The target is an ABM domain-containing protein from Gordonia amarae: MSPDLAVSAVQELAQLTIVPGSAGEFEAAFGKVLPALRSASGCLGAELLRSVDVPDTYVLRVDWARLEDHTEHFPASEAGQQVFEVLKSYCAGPPHVIHVATAGVNG

We start from this nanobody, numbered sequentially along its chain: QVQLQESGGGLVQAGGSLRLSCAASGSIASFDLVGWYRQAPGKQRELVAAIVVRWREGYANSVKGRFTISRDNAANTVYLQMNSLKPEDTAVYYCNVATWYSIFLYEDYWGQGTQVTVSS

Co-folded model of the target and the binder:
């Protein structure tokens, strides 16, 4: 059995800007939907990171088995809708999102 | 397609007050975010105040307690009341309205800006 997931897996890095003064409420609300995100099809792990040097800024880091699990399946899923409603309620703009994989130089 | 026009800017002494208005050419009731941004010369545009879904208000720390955002959906107008103005509040102020159609589809509209100059 070959772990092909390691070759095709991608990491979502979504930078989130939150309406100033709402960080505590945002973290509480996101914590409620985090289990649904972690259970979404293709999700291998998820973590919300808080910027320590840019106010009201977070990075949502999610490991996906395949890119389309995030870009196609997740938005259509119940988990995707739950996360979207939290982002819509707190974000002062769209997430800035990239998807990355381990670069070969890291050996 | 909504057009936004800011007004109410001008020159004011430190400690003074101004009220900015942002008139929309159409309904703003359905927008998920209405906000005011400012840009001082040589600086990045920064969020000053916003109202988000469920009437959540947020203010940059530099203006909290001095500025108040409000919206009048019947008049299709967004306001920024600015009190206790300081020279560092000098900037072009922009009105913004926005809505999310989906996690990947966000649409916003911006005004042309109004200059606020606070003299010491």
């Amino acid at each position: 059995m070959s772990p092909d997931l390691a070759v095709s897996a991608v990491q979502e890095l979504a930078q989130l800007t939150i309406v100033p003064g709402s960080a505590g409420e945002f973290e509480a609300a996101f914590g409620k939907v985090l289990p649904a995100l972690r259970s979404a099809s293709g999700c291998l792990g998820a973590e919300l990171l808080r910027s320590v040097d840019v106010p009201d800024t977070y990075v949502l880091r999610v490991d996906w088995a395949r890119l389309e699990d995030h870009t196609e399946h997740f938005p259509a899923s119940e988990a995707g809708q739950q996360v979207f409603e939290v982002l819509k309620s707190y974000c002062a703009g769209p997430p800035h999102v990239i998807h990355v994989a381990t670069a070969g130089v890291n050996g | 397609q909504v057009q936004l026009q800011e007004s109410g800017g001008g020159l004011v002494q430190a400690g003074g007050s101004l009220r900015l208005s942002c008139a929309a050419s159409g309904s703003i009731a359905s927008f998920d975010l209405v906000g005011w941004y400012r840009q001082a010369p040589g600086k990045q545009r920064e969020l000053v105040a916003a109202i988000v879904v469920r009437w959540r208000e947020g203010y940059a720390n530099s203006v909290k307690g001095r500025f108040t955002i409000s919206r009048d959906n019947a008049a299709n107008t967004v306001y920024l009341q600015m009190n206790s103005l300081k020279p560092e509040d000098t900037a072009v102020y922009y009105c913004n309205v926005a809505t999310w159609y989906s996690i990947f589809l966000y649409e916003d509209y911006w005004g042309q800006g109004t200059q606020v100059t606070v003299s010491s």

All the structures and binding effects here come from computation, not measurement.

Our first mutant is G58P/Y106R. The binder's G58, in CDR2, grazes target V19 and P20, while Y106, in CDR3, lies against target G93 and P94. For this variant, predicted binding deteriorates sharply. No reliable pose emerges, so we keep the starting sequence as our working design. Proline may strain the backbone, or arginine may be a poor substitute for the aromatic ring.

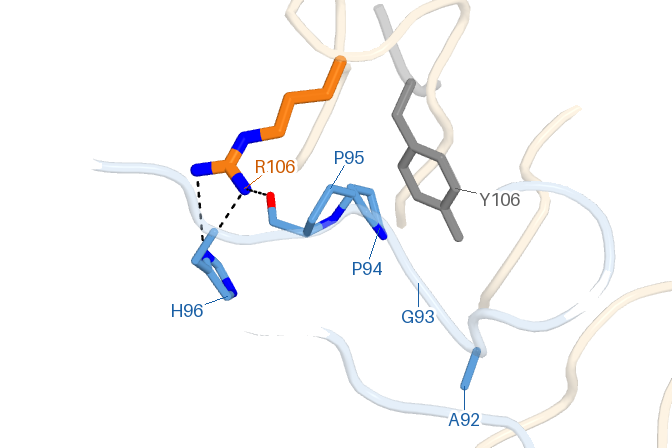
Y106R near target G93 and P94, with the old side chain gray, the new one orange and target residues blue. In every panel, a dashed line is a polar contact in that particular model; only those that persist from model to model count as bonds in the text.

Next is R56E/S102D/Y106N. R56, in CDR2, forms a salt bridge with target E25 and hydrogen bonds with target Y90 and the S89 backbone. In CDR3, S102 brushes target F84, and Y106 covers target G93 and P94. According to the prediction, these mutations make the binder much worse at holding the target. The model cannot place it confidently. A glutamate facing E25 could be repelled, though any of the three may contribute.

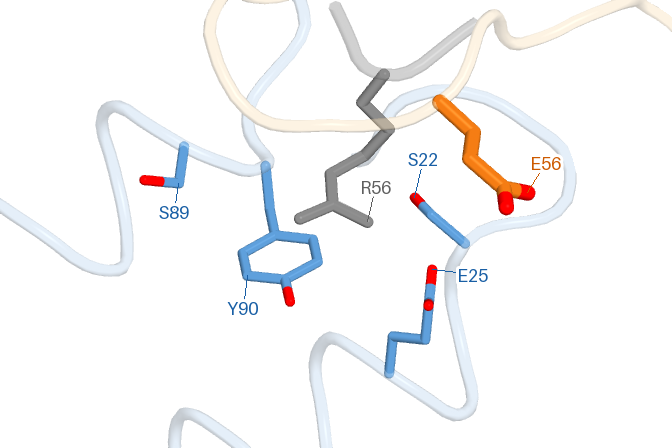
R56E laid onto the earlier design's pose, beside target E25, S89 and Y90.

Now take V53S/I103M. V53, in CDR2, rests on target K88 and S89, and I103, in CDR3, on target P75 and F84. Under this pair, computed binding is far better, and it becomes the working design. S53 keeps only S89, while M103 adds target F74 and G80. The binder's V52 also reaches target Y90 and C91. Flexible methionine may fit better among these helical residues, but we cannot separate its effect from the serine's.

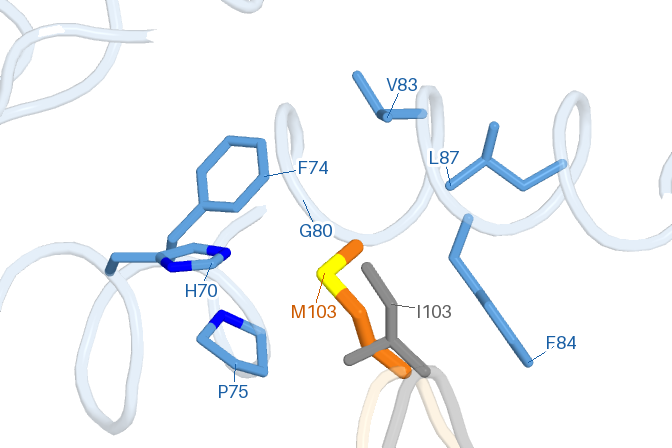
I103M among target F74, P75, G80 and F84.

S53G/E57F/Y59F falls entirely within CDR2. S53 touches target S89, E57 skims target V19 and P20, and Y59 skims P20. Here, binding is expected to deteriorate. G53 has no lasting contact, neither phenylalanine gains a real foothold, and V52 loses target Y90 and C91. Glycine may loosen the loop with nothing to compensate.

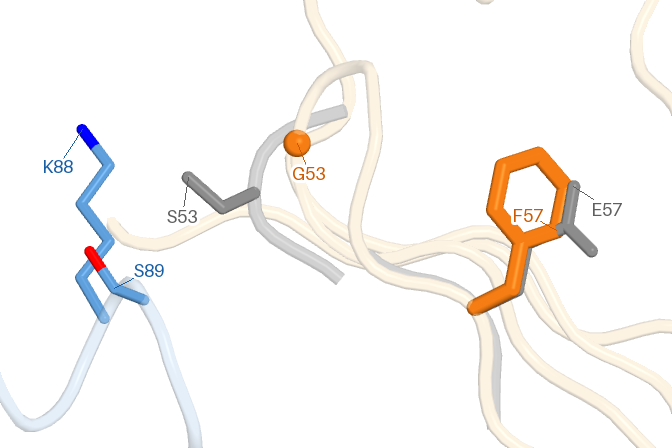
E57F/S53G, shown with target K88 and S89.

Consider L33N/S53A/R56H. L33, in CDR1, sits against target A92, S53 meets target S89, and R56 still pairs with target E25. The prediction is that this mutant holds the target better, so we carry it forward. N33 hydrogen-bonds to the target's C91 backbone, and A53 makes only faint contact. H56 retains target V19, Y90 and the bond to the S89 backbone. The salt bridges to target E25 and K88 both disappear, suggesting that local fit can outweigh charge pairing here.

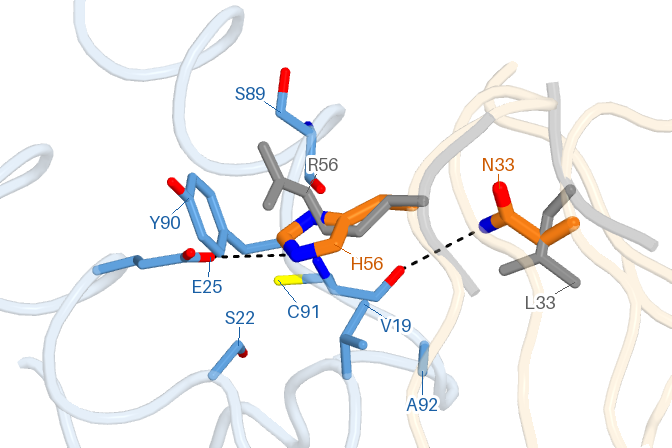
R56H/L33N with target E25, S89, Y90, C91 and A92.

In CDR3, we come to Y101I/Y106W. Y101 has no stable partner, whereas Y106 lies along target G93 to P95 and bonds to the A92 backbone. With these mutations, modelled binding is better, and both join the working design. I101 also stays off the target. W106 trades the hydrogen bond for packing across A92, G93 and P94, and the binder's W100 regains target L87. A broad indole plausibly suits this stretch of small residues, although I101 could help indirectly.

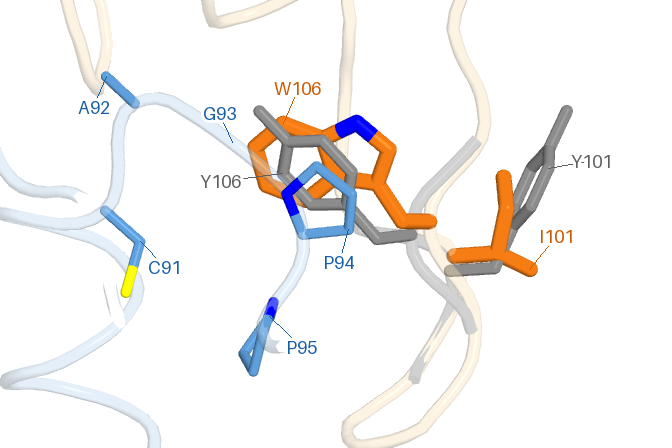
Y106W/Y101I, shown with target A92, G93 and P94.

What about V52L/A53D/W106M? V52, in CDR2, nestles against target V19 and S89 through A92. A53 grazes target K88 and S89, and W106 covers target A92 to P94. For this variant, predicted binding deteriorates. L52 and M106 keep their predecessors' partners, while D53 leans on K88 but approaches target E85. Repulsion between those acids is one possible cause, and a backbone hydrogen bond from binder Y59 to target P20 is also lost.

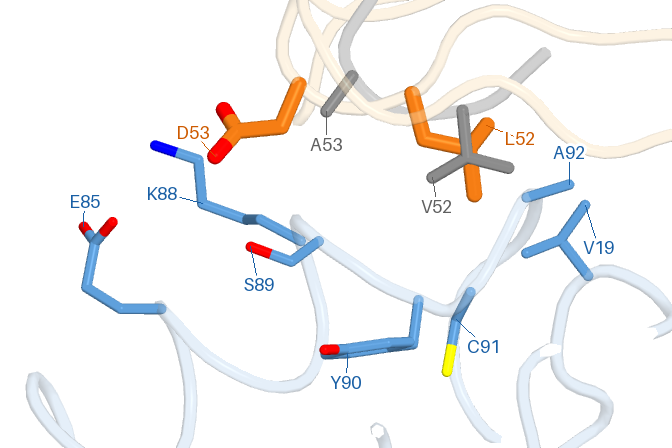
V52L/A53D near target V19, E85, K88 and S89.

A53S/W106R again changes the alanine beside target K88 and S89 and the tryptophan over target A92 to P94. By the prediction, it makes the binder worse at holding the target. S53 remains marginal. R106 bonds to the A92 backbone but packs only against P94, and W100 loses target L87 and C91. The new bond may not repay the lost packing.

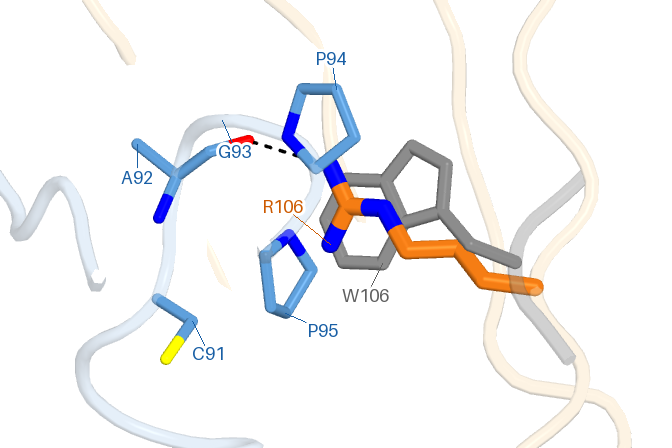
W106R beside target A92, G93 and P94.

G58R/W106Y replaces the glycine skimming target V19 and P20, and restores tyrosine where W106 covers target A92 to P94. Under this pair, computed binding is far worse, with no dependable pose. Tyrosine was compatible with earlier poses, so suspicion falls on arginine, which may not fit where glycine sat.

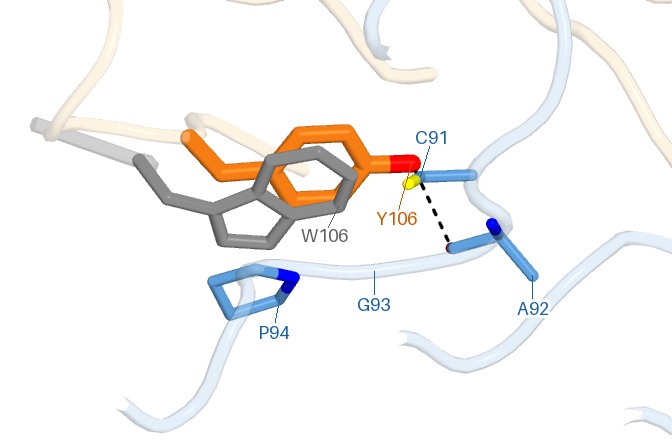
W106Y alongside target C91 through P94.

Next comes H56M/S102M/F104S. H56 contacts target V19, Y90 and the S89 backbone, and S102 brushes target F84. F104, in CDR3, lies against target H70, T71 and P75. Binding for this mutant is predicted to deteriorate greatly. M56 keeps the packing without the hydrogen bond, M102 adds little, and S104 has no steady partner. Stripping the phenyl ring from that helical patch probably accounts for part of the loss.

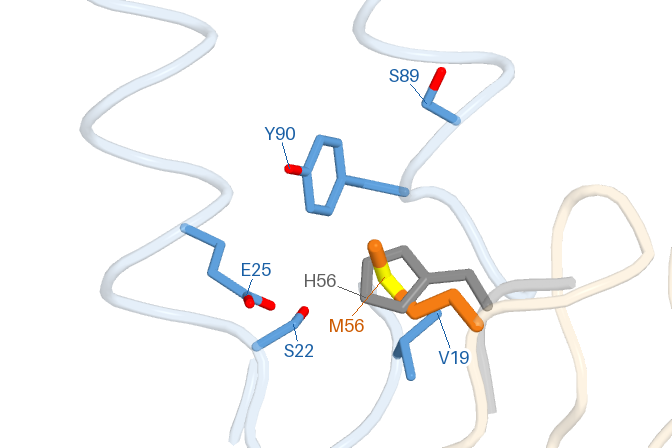
H56M near target V19, S89 and Y90.

W55H/W106I exchanges two tryptophans: W55, in CDR2, which just reaches target S89, and W106, on target A92 to P94. According to the model, this leaves the binder much worse at holding on. H55 makes no lasting contact and I106 gives up A92, while V52 loses target S89 and W100 loses target L87. The large rings may support neighboring contacts as well as their own.

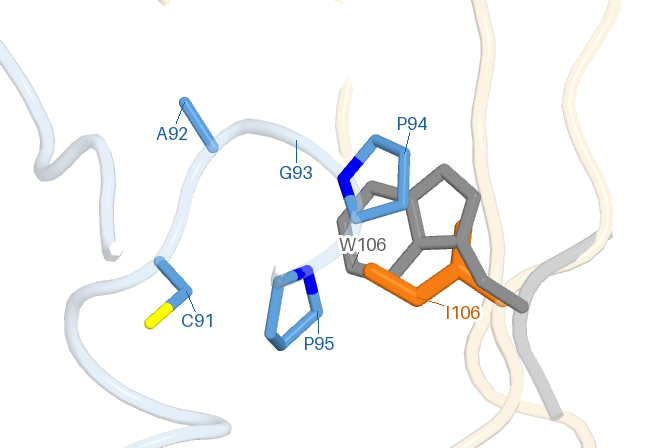
W106I with target A92, G93 and P94.

In N33L/G58A/S102R, all three old residues make only light contact: N33 now merely grazes target C91, G58 target V19 and P20, and S102 target F84. Under these mutations, predicted binding is far worse. L33 meets target A92, A58 presses on V19, and R102 stays peripheral. Meanwhile, V52 loses target Y90, C91 and A92, so added bulk nearby may be levering it out of place.

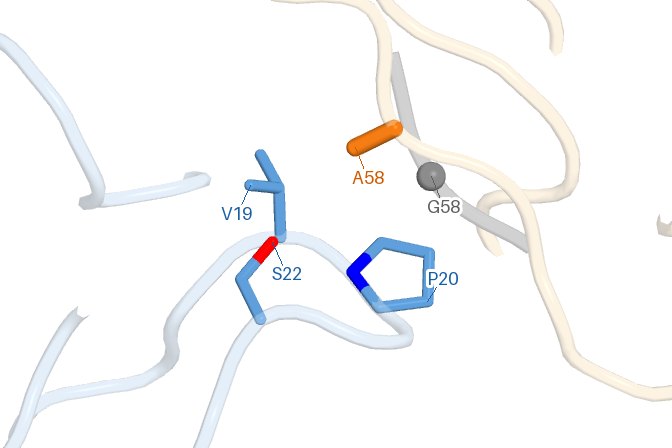
G58A beside target V19, P20 and S22.

Turn to E57Q/Y59P. E57 skims target V19, and the Y59 backbone hydrogen-bonds to that of target P20. For this pair, modelled binding deteriorates. Q57 skims V19 as before, but P59 keeps only a glancing contact with P20. Proline lacks an amide hydrogen and restricts backbone shape, either of which could cost that bond.

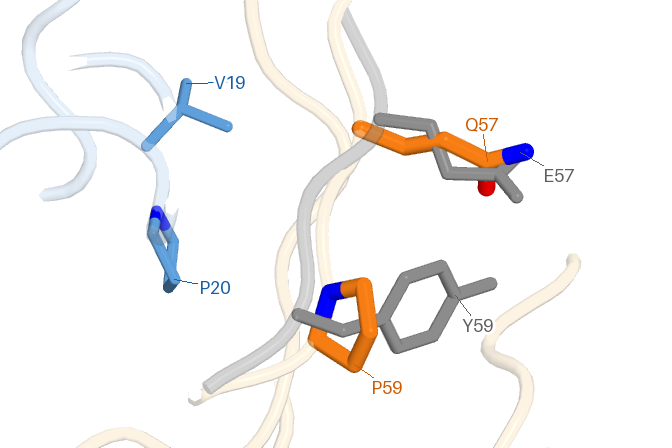
Y59P/E57Q near target V19 and P20.

W100D/S102I/F104S takes us back to CDR3. W100 lies among target F84, L87, K88, C91 and P95, S102 brushes F84, and F104 covers target H70, T71 and P75. The prediction makes this binder much worse at holding the target. We have no trustworthy pose to inspect, but replacing two aromatics with small polar residues likely removes much of the hydrophobic contact.

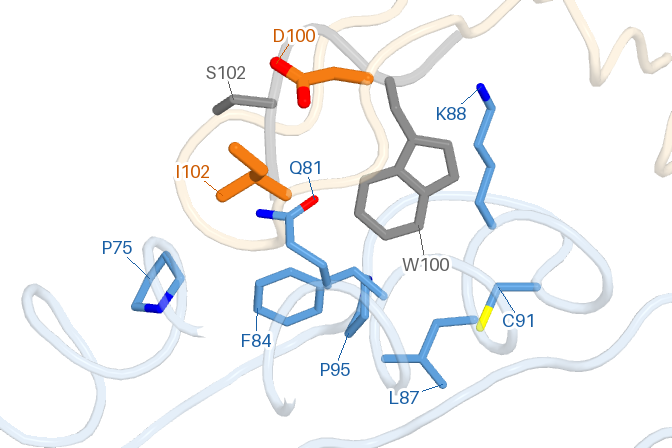
W100D/S102I with target F84, L87, K88, C91 and P95.

Then there is A53L/H56T. A53 lightly meets target K88 and S89, while H56 rests on target V19 and Y90 and bonds to the S89 backbone. With this pair, computed binding is far worse. L53 settles against S89, but T56 only grazes V19 and S89. Threonine seems too short to do histidine's job, and leucine may be too bulky for its site.

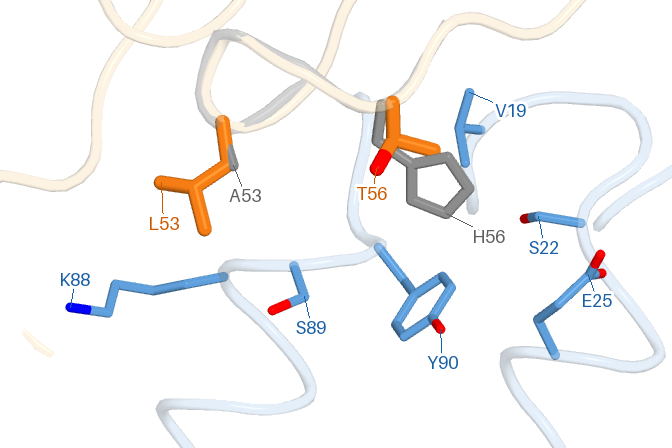
H56T/A53L near target V19, K88, S89 and Y90.

V52L/S102I enlarges the valine against target V19 and S89 through A92, and the serine at the edge of target F84. Here, binding is expected to deteriorate steeply. L52 loses S89 and A92, I102 gains nothing, and the bond from Y59 to target P20 disappears. Binder R54 gains a salt bridge to target E85, evidently not enough. Both V52L mutants lose that backbone bond, hinting that leucine displaces CDR2.

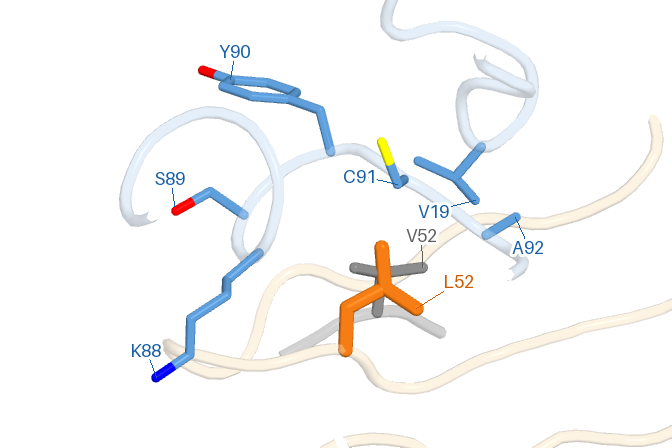
V52L among target V19 and S89 through A92.

N33S/S102R alters two glancing contacts, N33 with target C91 and S102 with target F84. According to the prediction, it weakens the binder's hold. S33 has no stable partner, and R102 still just brushes F84. W100 loses target L87 and M103 loses target F74, though the contacts at the mutated sites do not explain why.

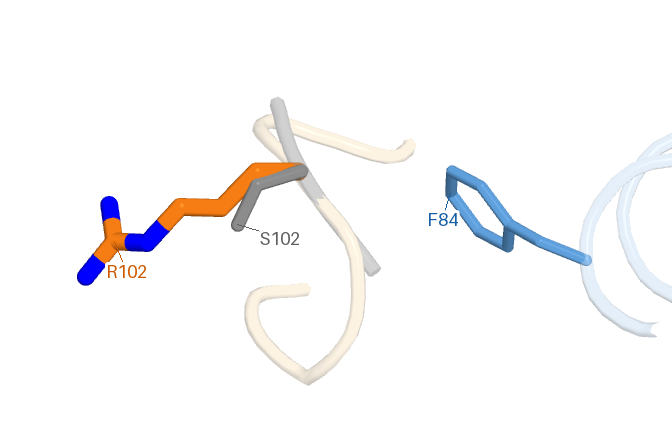
S102R beside target F84.

N33M/A53T puts larger residues where N33 grazes target C91 and A53 grazes target K88 and S89. Under these mutations, modelled binding is far worse. M33 reaches target A92, T53 stays marginal, and V52 loses C91. This echoes the N33L mutant and may reflect crowding, although such modest changes hardly explain so large a drop.

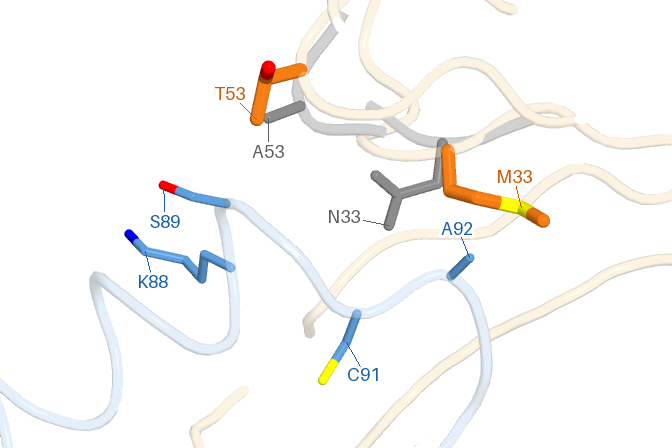
A53T/N33M with target K88, S89, C91 and A92.

Now consider V52D/G58I/F104Y. V52 sits against target V19 and S89 through A92, G58 skims target V19 and P20, and F104 rests on target H70, T71 and P75. For this variant, predicted binding deteriorates severely, and no convincing pose is found. Burying a charge at position 52 is likely costly, and isoleucine may crowd position 58. We cannot judge the tyrosine separately.

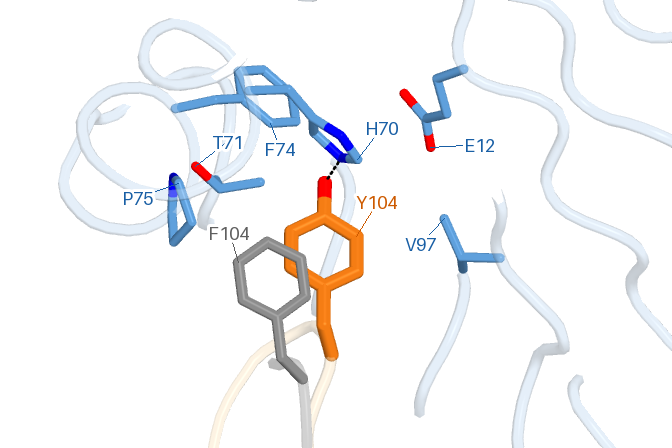
F104Y near target H70, T71, F74 and P75.

Our best design is therefore the working design reached with Y101I/Y106W. It carries L33N/V53A/R56H/Y101I/I103M/Y106W, has a confidently modelled interface, and is predicted to bind far better than the start.

Its sequence is: QVQLQESGGGLVQAGGSLRLSCAASGSIASFDNVGWYRQAPGKQRELVAAIVARWHEGYANSVKGRFTISRDNAANTVYLQMNSLKPEDTAVYYCNVATWISMFLWEDYWGQGTQVTVSS

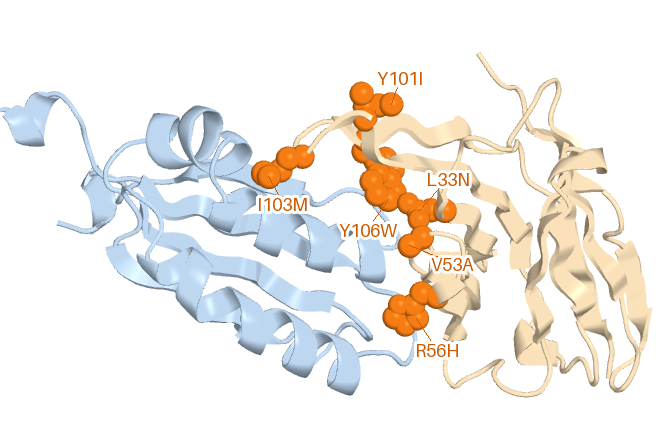
The whole final complex, with the target pale blue, the binder pale orange and side chains that differ from the start as orange spheres.

So what does this target want? Since the mutations always come in groups, individual preferences remain inferences. In CDR3, the predictions favor large hydrophobic side chains: W100 against target F84, L87 and their neighbors, flexible M103 between target F74 and F84, F104 on target H70, T71 and P75, and broad W106 across target A92 to P94.

In CDR2, they favor compact V52 against target V19 and S89 through A92, and a residue like H56 that both packs against target Y90 and bonds to the S89 backbone. Target P20 is held by the binder's Y59 backbone and framework L47. Around these, the favored binder residues are modest in size: asparagine at 33, alanine at 53 and glycine at 58. The predictions argue against extra bulk at those sites or at 52, acids at 52, 53 or 56, proline at 58 or 59, and giving up the aromatic rings at 100, 104 and 106.